# Designing a minibinder for a DUF7768 domain-containing protein

The binder covers a surface of its target, a DUF7768 domain-containing protein, built around an exposed strand edge. Leucine, valine and tryptophan offer nonpolar footholds there, among many charged side chains.

Target sequence: MTKVFIASRIGAKTKKQFEKNLNRMKAFARFALLQGYEPEATGIYYCQFMNDFDQKEREWGIERGQERLKECKEIWVLEDGMAFSEGVTRDRKIARENDLLERVWNVDTVENYLKGNDPYGYELWLKSK

Starting binder sequence: MSDAEVRRAVEAALRRLEARPDSDEVSAIAPSPRSDPSRIRRALRRELRRRGYPSEKHIVIRI

The predicted pose of the binder on its target:
Amino acid sequence: MTKVFIASRIGAKTKKQFEKNLNRMKAFARFALLQGYEPEATGIYYCQFMNDFDQKEREWGIERGQERLKECKEIWVLEDGMAFSEGVTRDRKIARENDLLERVWNVDTVENYLKGNDPYGYELWLKSK
Amino acid sequence: MSDAEVRRAVEAALRRLEARPDSDEVSAIAPSPRSDPSRIRRALRRELRRRGYPSEKHIVIRI
């Protein structure tokens, strides 16, 4: 399966928003699997054993994630009509420098697909709102 | 993904670029999630080169 980097915001000022961001990335990663792609969701992965609310640990996870990004064939981002976060913008820049194919998914496209094809992924998506 | 679908995506992307030729980014719209983005990107790169655009234009596939 082609490996795709899941560029989705993780960091937040509150635990509530952090959990919403985590649920969004989980749902987007599930969407990538359903399209037949191997999701590289480093934000989900490193937050299992690194504390994203500690600045040094956050920087550590970001650095590790950028190394894994360089190994992907594609970068996938969500578009909702708002500007990309600093983290997503940085990921897109690194992906461009490494000639990854960039796919921009409209949030309504992803939501509608999950609603019709993945009840658990749709539940995660709703919790991310 | 048919050759016709690829050509339509590429031509639409070129029309949008020609409206804003200074953009360092060019977007192509894939007609479905199951479209082959590598075919679109490759065909668009070929047309950009043929038309004399800088080879460093960043190609984005939107869905």
């Amino acid at each position: 399966m082609t490996k795709v980097f899941i560029a989705s915001r993780i960091g937040a000022k509150t635990k509530k928003q952090f959990e919403k961001n985590l649920n969004r990335m989980k749902a987007f990663a599930r969407f990538a699997l359903l399209q037949g792609y191997e999701p590289e969701a480093t934000g989900i992965y490193y937050c299992q054993f690194m504390n994203d609310f500690d600045q040094k640990e956050r920087e550590w996870g970001i650095e590790r994630g950028q190394e894994r990004l360089k190994e992907c064939k594609e970068i996938w981002v969500l578009e909702d009509g708002m500007a990309f976060s600093e983290g997503v913008t940085r990921d897109r820049k690194i992906a461009r420098e490494n000639d990854l194919l960039e796919r921009v998914w409209n949030v309504d496209t992803v939501e509608n697909y999950l609603k019709g094809n993945d009840p658990y992924g749709y539940e995660l998506w709703l919790k991310s709102k | 993904m048919s050759d016709a679908e690829v050509r339509r995506a590429v031509e639409a992307a070129l029309r949008r670029l020609e409206a804003r030729p200074d953009s360092d980014e060019v977007s192509a719209i894939a007609p479905s999630p199951r479209s082959d983005p590598s075919r679109i990107r490759r065909a668009l790169r070929r047309e950009l080169r043929r038309r004399g655009y800088p080879s460093e234009k960043h190609i984005v596939i939107r869905i």

The 63-residue binder pairs its second strand with target Glu102 to Asn106. Its second helix lies over target Leu101, and its Asp24 and Glu25 form salt bridges with Arg96 and Arg92 on a target helix.

Every effect described here comes from assessing a predicted interface, so structures and outcomes alike are computed rather than measured. Each design is made from, and compared with, the best so far, called the incumbent. Replacements are always in the binder.

## Design 1: Ile63Val

What's the verdict on Ile63Val?

Result: Favourable; predicted binding improves.

At the end of the binder's second strand, either residue makes backbone hydrogen bonds with target Val104 and Asn106 and rests against Trp105. These unchanged contacts do not explain the gain. Val63 is carried forward.

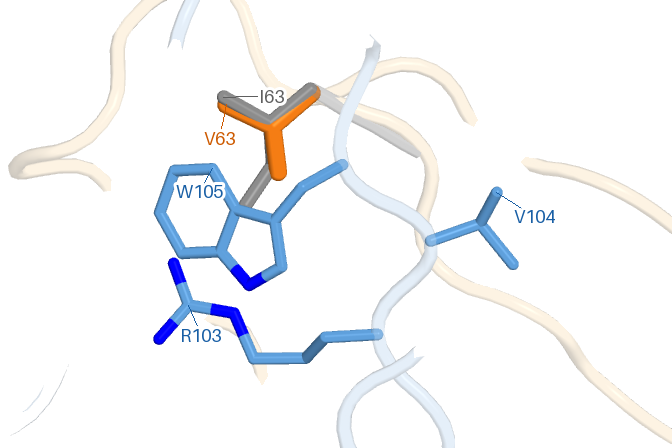
Ile63Val beside target Arg103, Val104 and Trp105, with the old side chain gray, the new one orange and target residues blue. Only one of the repeated predictions is pictured each time, with dashes for its possible hydrogen bonds; the description keeps to bonds found in a majority of the models.

## Design 2: Val60Leu + Ile61Leu

Can you tell whether Val60Leu + Ile61Leu improves or worsens binding?

Result: It worsens predicted binding greatly.

In the incumbent, Val60 lies against target Glu102 and Val104, while Ile61 pairs with their backbone. The variant cannot be placed reliably. Leucine lacks the beta-branching that suits valine and isoleucine to strands, so the pairing may suffer. Neither replacement is kept.

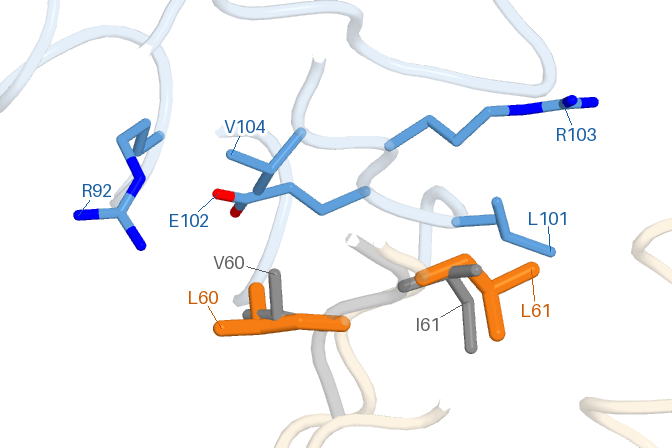
Val60Leu + Ile61Leu near target Arg92 and Leu101 to Val104.

## Design 3: Ser38Tyr + Val60Ile

True or false: relative to the incumbent, Ser38Tyr + Val60Ile would favour binding.

Result: True, and the predicted gain is large.

On the binder's second helix, Ser38 only grazes target Leu101. Tyrosine reaches target Lys73, Glu74 and Leu101 and hydrogen-bonds to Glu74. Ile60 keeps valine's partners, while binder Arg41 loses a hydrogen bond to the backbone of target Asp99. This design cannot divide the credit between the replacements, and both are carried forward.

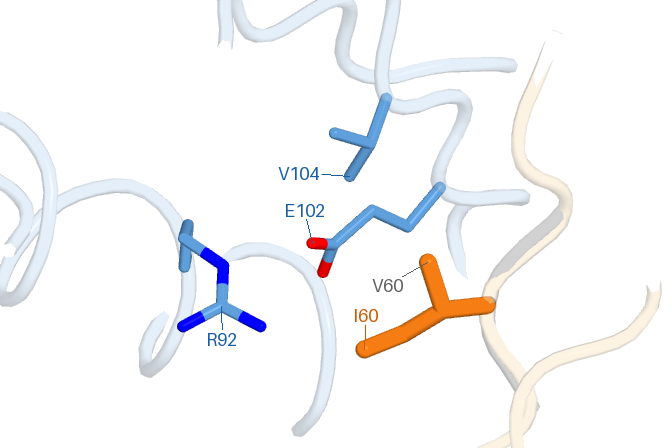
Val60Ile beside target Arg92, Glu102 and Val104.

## Design 4: Pro33Ile + Ser35Ala

What's the verdict on Pro33Ile + Ser35Ala?

Result: Favourable, with stronger predicted binding.

Both sit in a binder loop. Ile33 retains proline's contact with target Trp105 and adds Tyr113, while Ala35, like serine, only brushes target Arg103. Wider coverage of aromatic surface may help, though neither replacement is tested alone. Both join the incumbent.

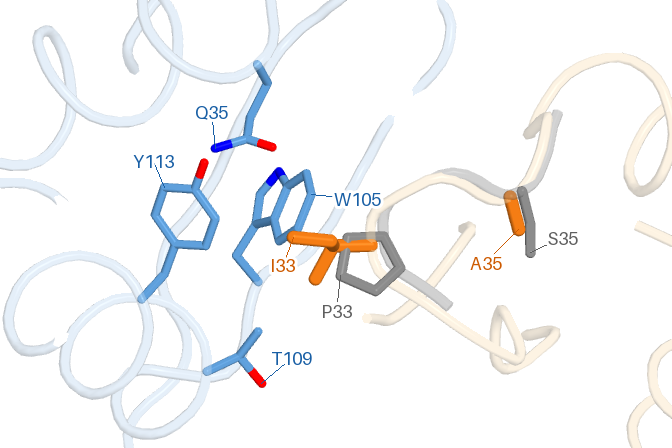
Pro33Ile + Ser35Ala near target Gln35, Trp105, Thr109 and Tyr113.

## Design 5: Tyr38Lys

Does Tyr38Lys improve or worsen binding?

Result: It sharply worsens modelled binding.

Lysine hardly reaches target Glu74 and Leu101, giving up tyrosine's packing and hydrogen bond. Despite the opposite charges, no salt bridge forms with Glu74. A new hydrogen bond between binder Asp24 and target Arg96, involving backbone, apparently cannot compensate. Tyr38 stays.

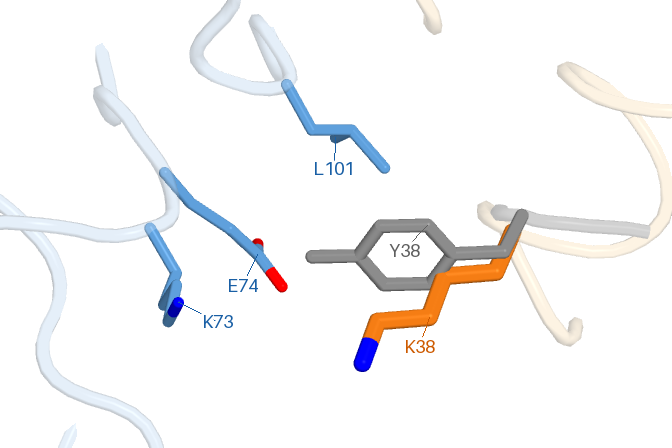
Tyr38Lys beside target Lys73, Glu74 and Leu101.

## Design 6: Tyr38Glu + Ile61Asp

True or false: Tyr38Glu + Ile61Asp would favour binding.

Result: False; it is predicted to disfavour binding strongly.

No dependable arrangement of the complex emerges. Glutamate would replace the ring beside target Glu74 with a like charge, and aspartate is a poor strand former where the binder pairs with target Glu102 and Val104. Either could be responsible, and both are dropped.

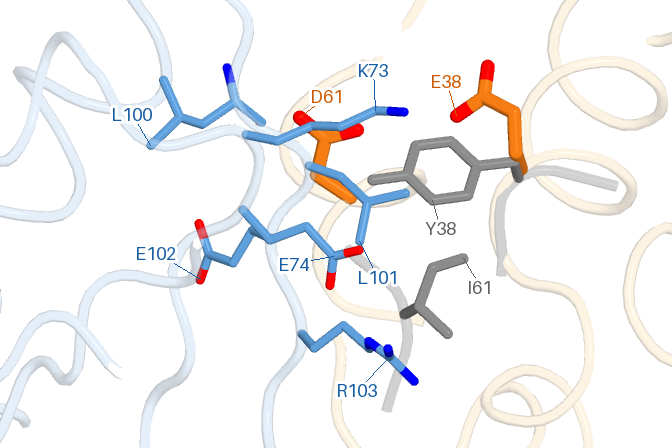
Tyr38Glu + Ile61Asp laid onto the incumbent's pose, near target Lys73, Glu74 and Leu100 to Arg103.

## Design 7: Glu56Ser + Arg62Leu

What's the verdict on Glu56Ser + Arg62Leu?

Result: Neutral. Predicted binding is about the same.

In a binder loop, Ser56 preserves the backbone hydrogen bond with target Arg96. On the strand, Leu62 still meets target Val104 but forfeits arginine's salt bridge with Glu79, suggesting that this bridge is dispensable. The incumbent stands.

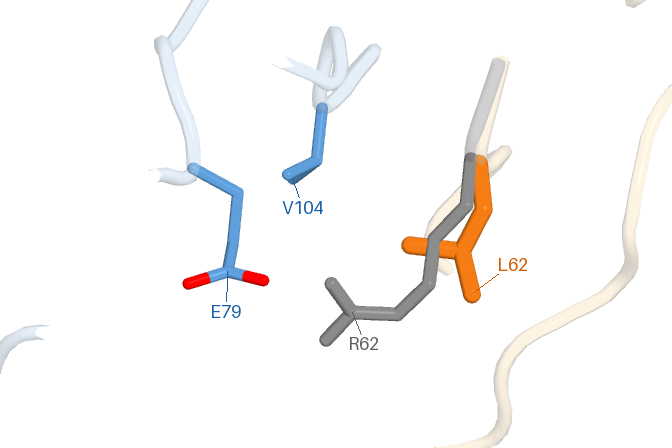
Arg62Leu beside target Glu79 and Val104.

## Design 8: Tyr38Asp + Arg41Ala + Glu56Gly + His58Arg

Can you tell whether these four replacements improve or worsen binding?

Result: They worsen it greatly in the prediction.

Asp38 puts a negative charge near target Glu74, Ala41 nearly loses touch with target Leu101, and Gly56 lets go of target Arg96. Binder Arg45 also loses its salt bridge with target Asp99. These losses seem to outweigh Arg58 turning a hydrogen bond with target Glu102 into a salt bridge, and Ile61 reaching target Arg103. Nothing is kept.

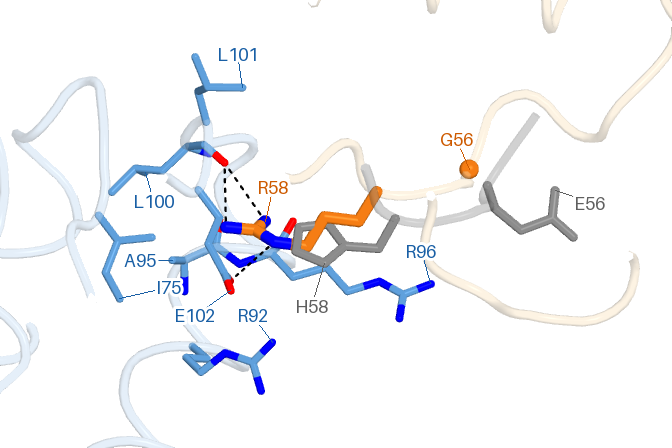
Glu56Gly + His58Arg among target residues including Arg92, Arg96 and Glu102.

## Design 9: Tyr38Leu

True or false: relative to the incumbent, Tyr38Leu would favour binding.

Result: False; expected binding is far weaker.

Leucine holds on to target Leu101 but misses Lys73 and Glu74, although binder Asp24 again gains a backbone hydrogen bond with target Arg96. Nonpolar contact alone therefore seems insufficient: tyrosine's reach, ring and hydroxyl probably suit this mixed patch. Tyr38 remains.

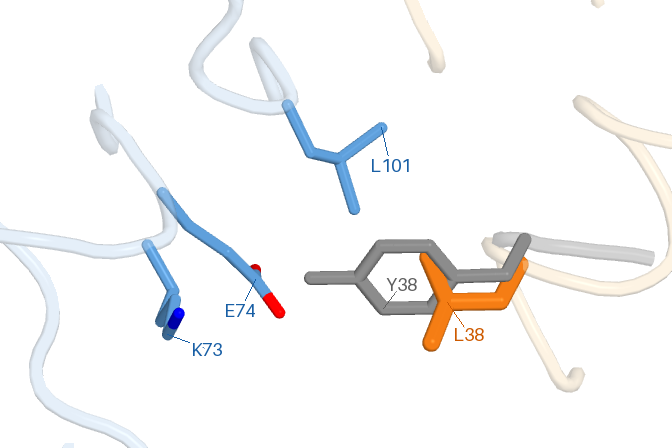
Tyr38Leu beside target Lys73, Glu74 and Leu101.

## Design 10: Pro37Arg + Tyr38Glu + Arg45Tyr + Val63Ala

What's the verdict on this combination?

Result: Unfavourable, with much weaker predicted binding.

The binder's position becomes uncertain. In the incumbent, Pro37 covers target Leu101 and Arg103, Tyr38 bonds to target Glu74, Arg45 bridges to target Asp99, and Val63 meets target Trp105. Like charges facing Arg103 and Glu74 are plausible culprits, but no cause is isolated. The incumbent is unchanged.

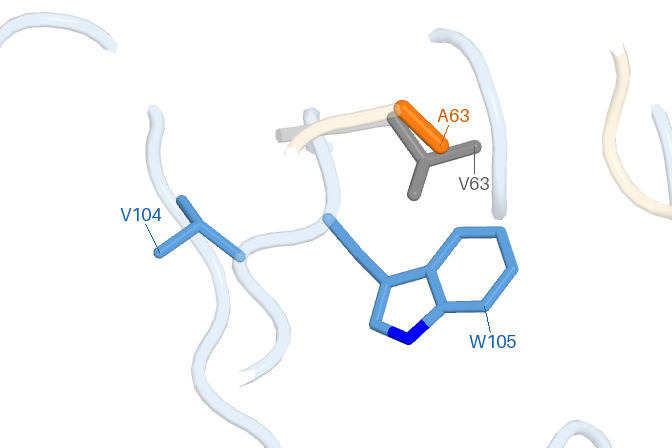
Val63Ala beside target Val104 and Trp105.

## Design 11: Ile33Met

Does Ile33Met improve or worsen binding?

Result: Neither; the prediction looks neutral.

The longer methionine keeps the loop's contacts with target Trp105 and Tyr113 and adds Phe31 and Thr109. Touching more residues need not help, perhaps because holding a flexible side chain still has a cost. Ile33 is retained.

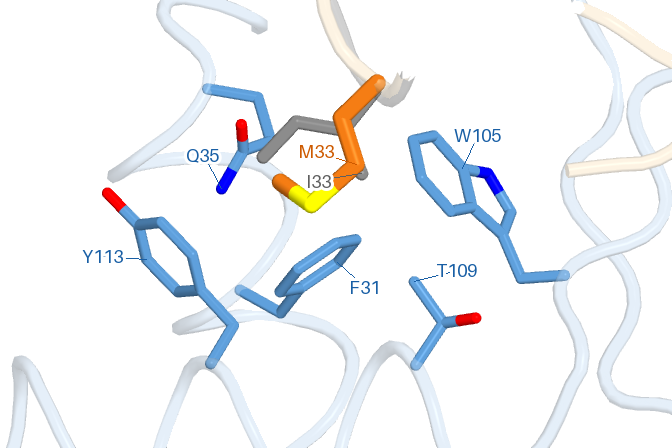
Ile33Met among target Phe31, Gln35, Trp105, Thr109 and Tyr113.

## Design 12: Pro37Lys + Ile61Val

True or false: Pro37Lys + Ile61Val would favour binding.

Result: False; computed binding falls steeply.

The variant has no trustworthy placement. Valine should suit the strand's pairing with target Glu102 and Val104, which casts suspicion on lysine replacing a compact proline beside the target's positive Arg103. Still, the shorter side chain at 61 may matter too. Both are discarded.

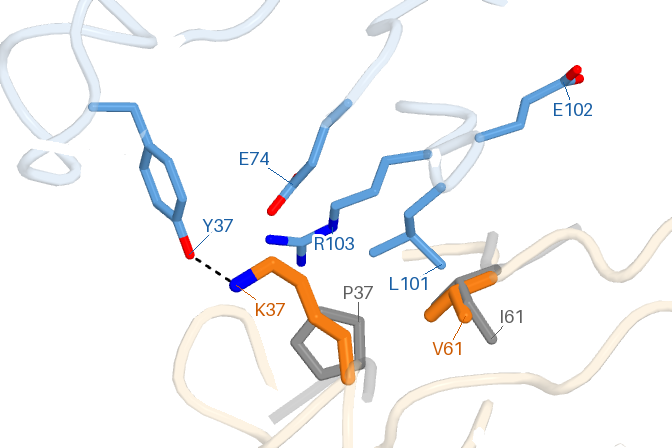
Pro37Lys + Ile61Val near target Tyr37, Glu74 and Leu101 to Arg103.

## Design 13: Glu25Trp + Tyr38Ile + Arg41Met + Ile60Asp

What's the verdict on these four together?

Result: Unfavourable; modelled binding is far weaker.

The new contacts are too uncertain to read, but the old ones offer clues. Trp25 cannot reproduce the salt bridge with target Arg92, nor Ile38 the hydrogen bond to target Glu74. Met41 alters a neighbour of target Leu101, and Asp60 would face the target's acidic Glu102. None is adopted.

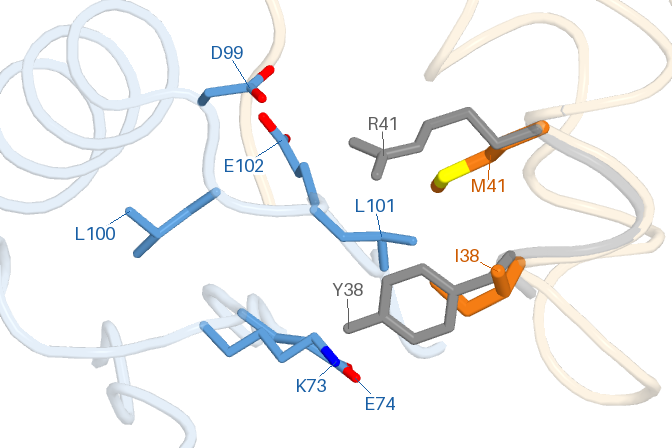
Tyr38Ile + Arg41Met laid onto the incumbent's pose, near target Lys73, Glu74 and Asp99 to Glu102.

## Design 14: Arg41Lys + Ile61Lys

Can you tell whether Arg41Lys + Ile61Lys improves or worsens binding?

Result: It worsens predicted binding severely.

The binder is not docked with any confidence. Lys41 conserves the charge beside target Leu101, whereas Lys61 replaces a branched, nonpolar residue in the paired strand with a charged one. The latter looks more disruptive, though that is an inference. The incumbent holds.

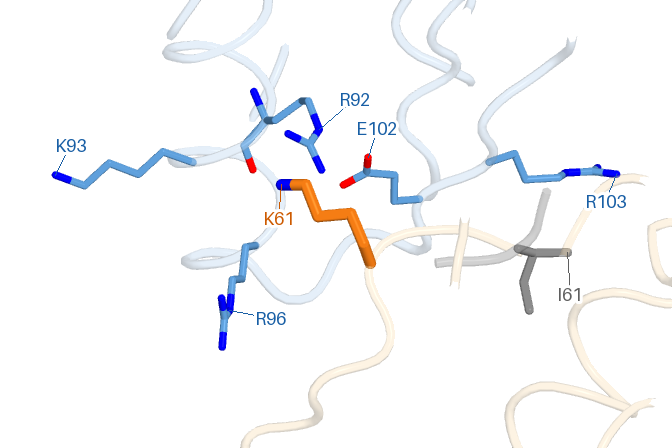
Ile61Lys laid onto the incumbent's pose, with target Arg92, Lys93, Arg96, Glu102 and Arg103.

## Design 15: Asp24Glu + Ile40Leu + Glu56Ser + Arg62Val

True or false: relative to the incumbent, this set would favour binding.

Result: False; predicted binding is essentially unaffected.

Glu24 keeps the salt bridge, and Ser56 the backbone hydrogen bond, with target Arg96. Helix position 40 has no lasting target contact either way. Val62 loses the bridge to target Glu79 and only skims Val104, again suggesting a tolerant position. The set is not kept.

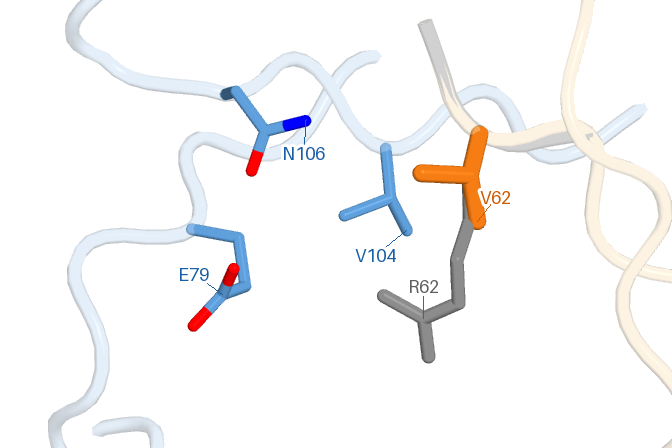
Arg62Val beside target Glu79, Val104 and Asn106.

## Design 16: Asp24Glu + Ala35Glu

What's the verdict on Asp24Glu + Ala35Glu?

Result: Unfavourable, with a large drop in predicted binding.

Glu24 still bridges to target Arg96, and Glu35 loses only alanine's faint touch on target Arg103. Binder Arg41 even gains a salt bridge with target Asp99, and His58 settles against target Glu102. The contacts do not explain the drop. Glu24 is tolerated in design 15, making Glu35 the likelier cause. Neither is kept.

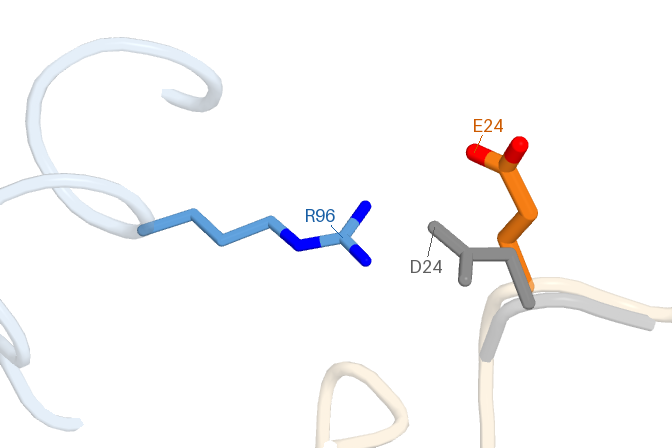
Asp24Glu beside target Arg96.

## Design 17: Asp24Glu + Ala28Ile + Ile40Leu + Glu56Ser

Does this combination improve or worsen binding?

Result: It improves predicted binding.

Glu24 now only grazes target Arg96, while Ser56 keeps its backbone hydrogen bond there. Positions 28 and 40 make no steady contact with the target, yet binder Ile61 gains packing against target Leu101 and Arg103. Ile28, on the first strand, may adjust the binder's fold, but design 15 also differs at position 62, so its role is not isolated. All four are carried forward.

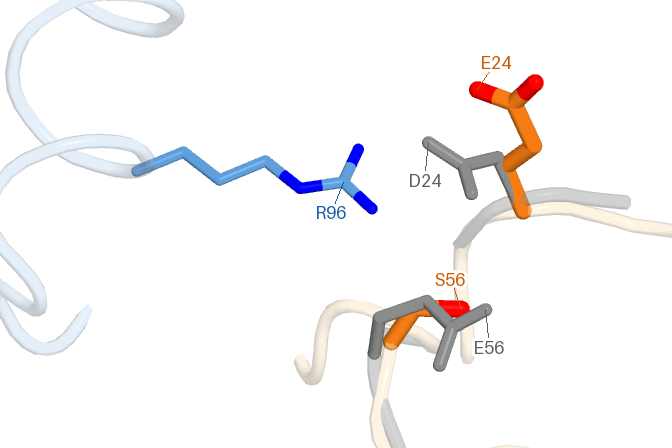
Asp24Glu + Glu56Ser beside target Arg96.

## Design 18: Glu24Asp + Val63Glu

True or false: Glu24Asp + Val63Glu would favour binding.

Result: False; expected binding stays about level.

Asp24 gains a salt bridge and a backbone hydrogen bond with target Arg96. Glu63 preserves the strand pairing and contact with target Trp105, adding packing and a salt bridge with Arg103. The cost of stripping water from charges may cancel their attraction. The incumbent remains.

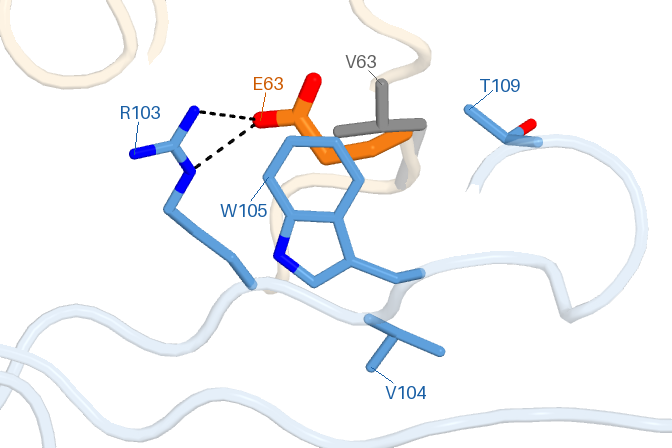
Val63Glu near target Arg103, Val104, Trp105 and Thr109.

## Design 19: Tyr38Leu + Arg41Gln

What's the verdict on Tyr38Leu + Arg41Gln?

Result: Unfavourable, with weaker predicted binding.

Both helix positions still meet target Leu101, but Leu38 again misses target Lys73 and Glu74. The loss is milder than in design 9, which could reflect either Gln41 or the changed incumbent. Neither replacement is adopted.

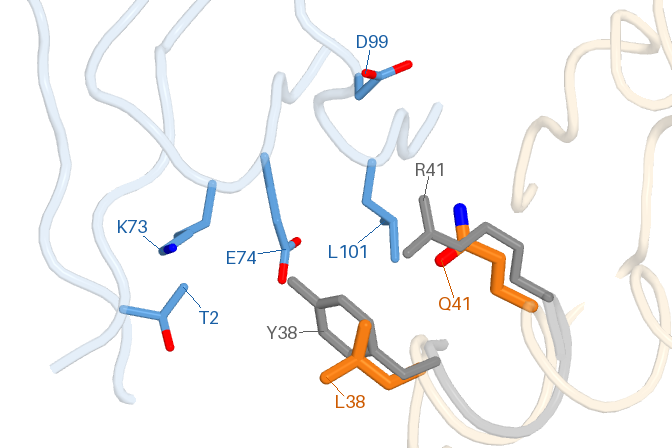
Tyr38Leu + Arg41Gln near target Thr2, Lys73, Glu74, Asp99 and Leu101.

## The resulting binder

Design 17 is the best overall, with a confidently modelled interface and far better predicted binding than the start. It carries Asp24Glu + Ala28Ile + Pro33Ile + Ser35Ala + Ser38Tyr + Ile40Leu + Glu56Ser + Val60Ile + Ile63Val.

Final sequence: MSDAEVRRAVEAALRRLEARPDSEEVSIIAPSIRADPYRLRRALRRELRRRGYPSSKHIIIRV

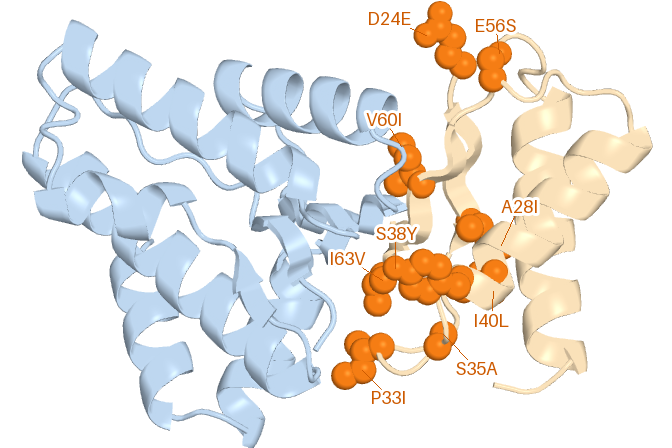
The final complex, with the target pale blue, the binder pale orange and side chains that differ from the start as orange spheres.

## What this target wants

The predictions favour a binder strand paired with target Glu102, Val104 and Asn106, with branched, nonpolar side chains at binder positions 60 and 61. Every design that replaces Ile61 loses its reliable placement, although each carries another replacement. Position 63 accepts valine or, alongside Asp24, glutamate.

The clearest side-chain preference is tyrosine at binder position 38, spanning target Lys73, Glu74 and Leu101 and hydrogen-bonding to Glu74. Neither lysine nor leucine substitutes for it. The favoured designs also keep Pro37 against target Leu101 and Arg103, and a sizeable nonpolar residue at 33, isoleucine or methionine, against target Trp105 and Tyr113.

The predictions argue against charge at binder position 38 and, less certainly because the replacements come in groups, at 35, 37, 60 and 61. Salt bridges lost at 62 or gained at 24 and 63 accompany little change, so the modelled interface appears to depend more on strand pairing and well-fitted packing than on extra charge pairs.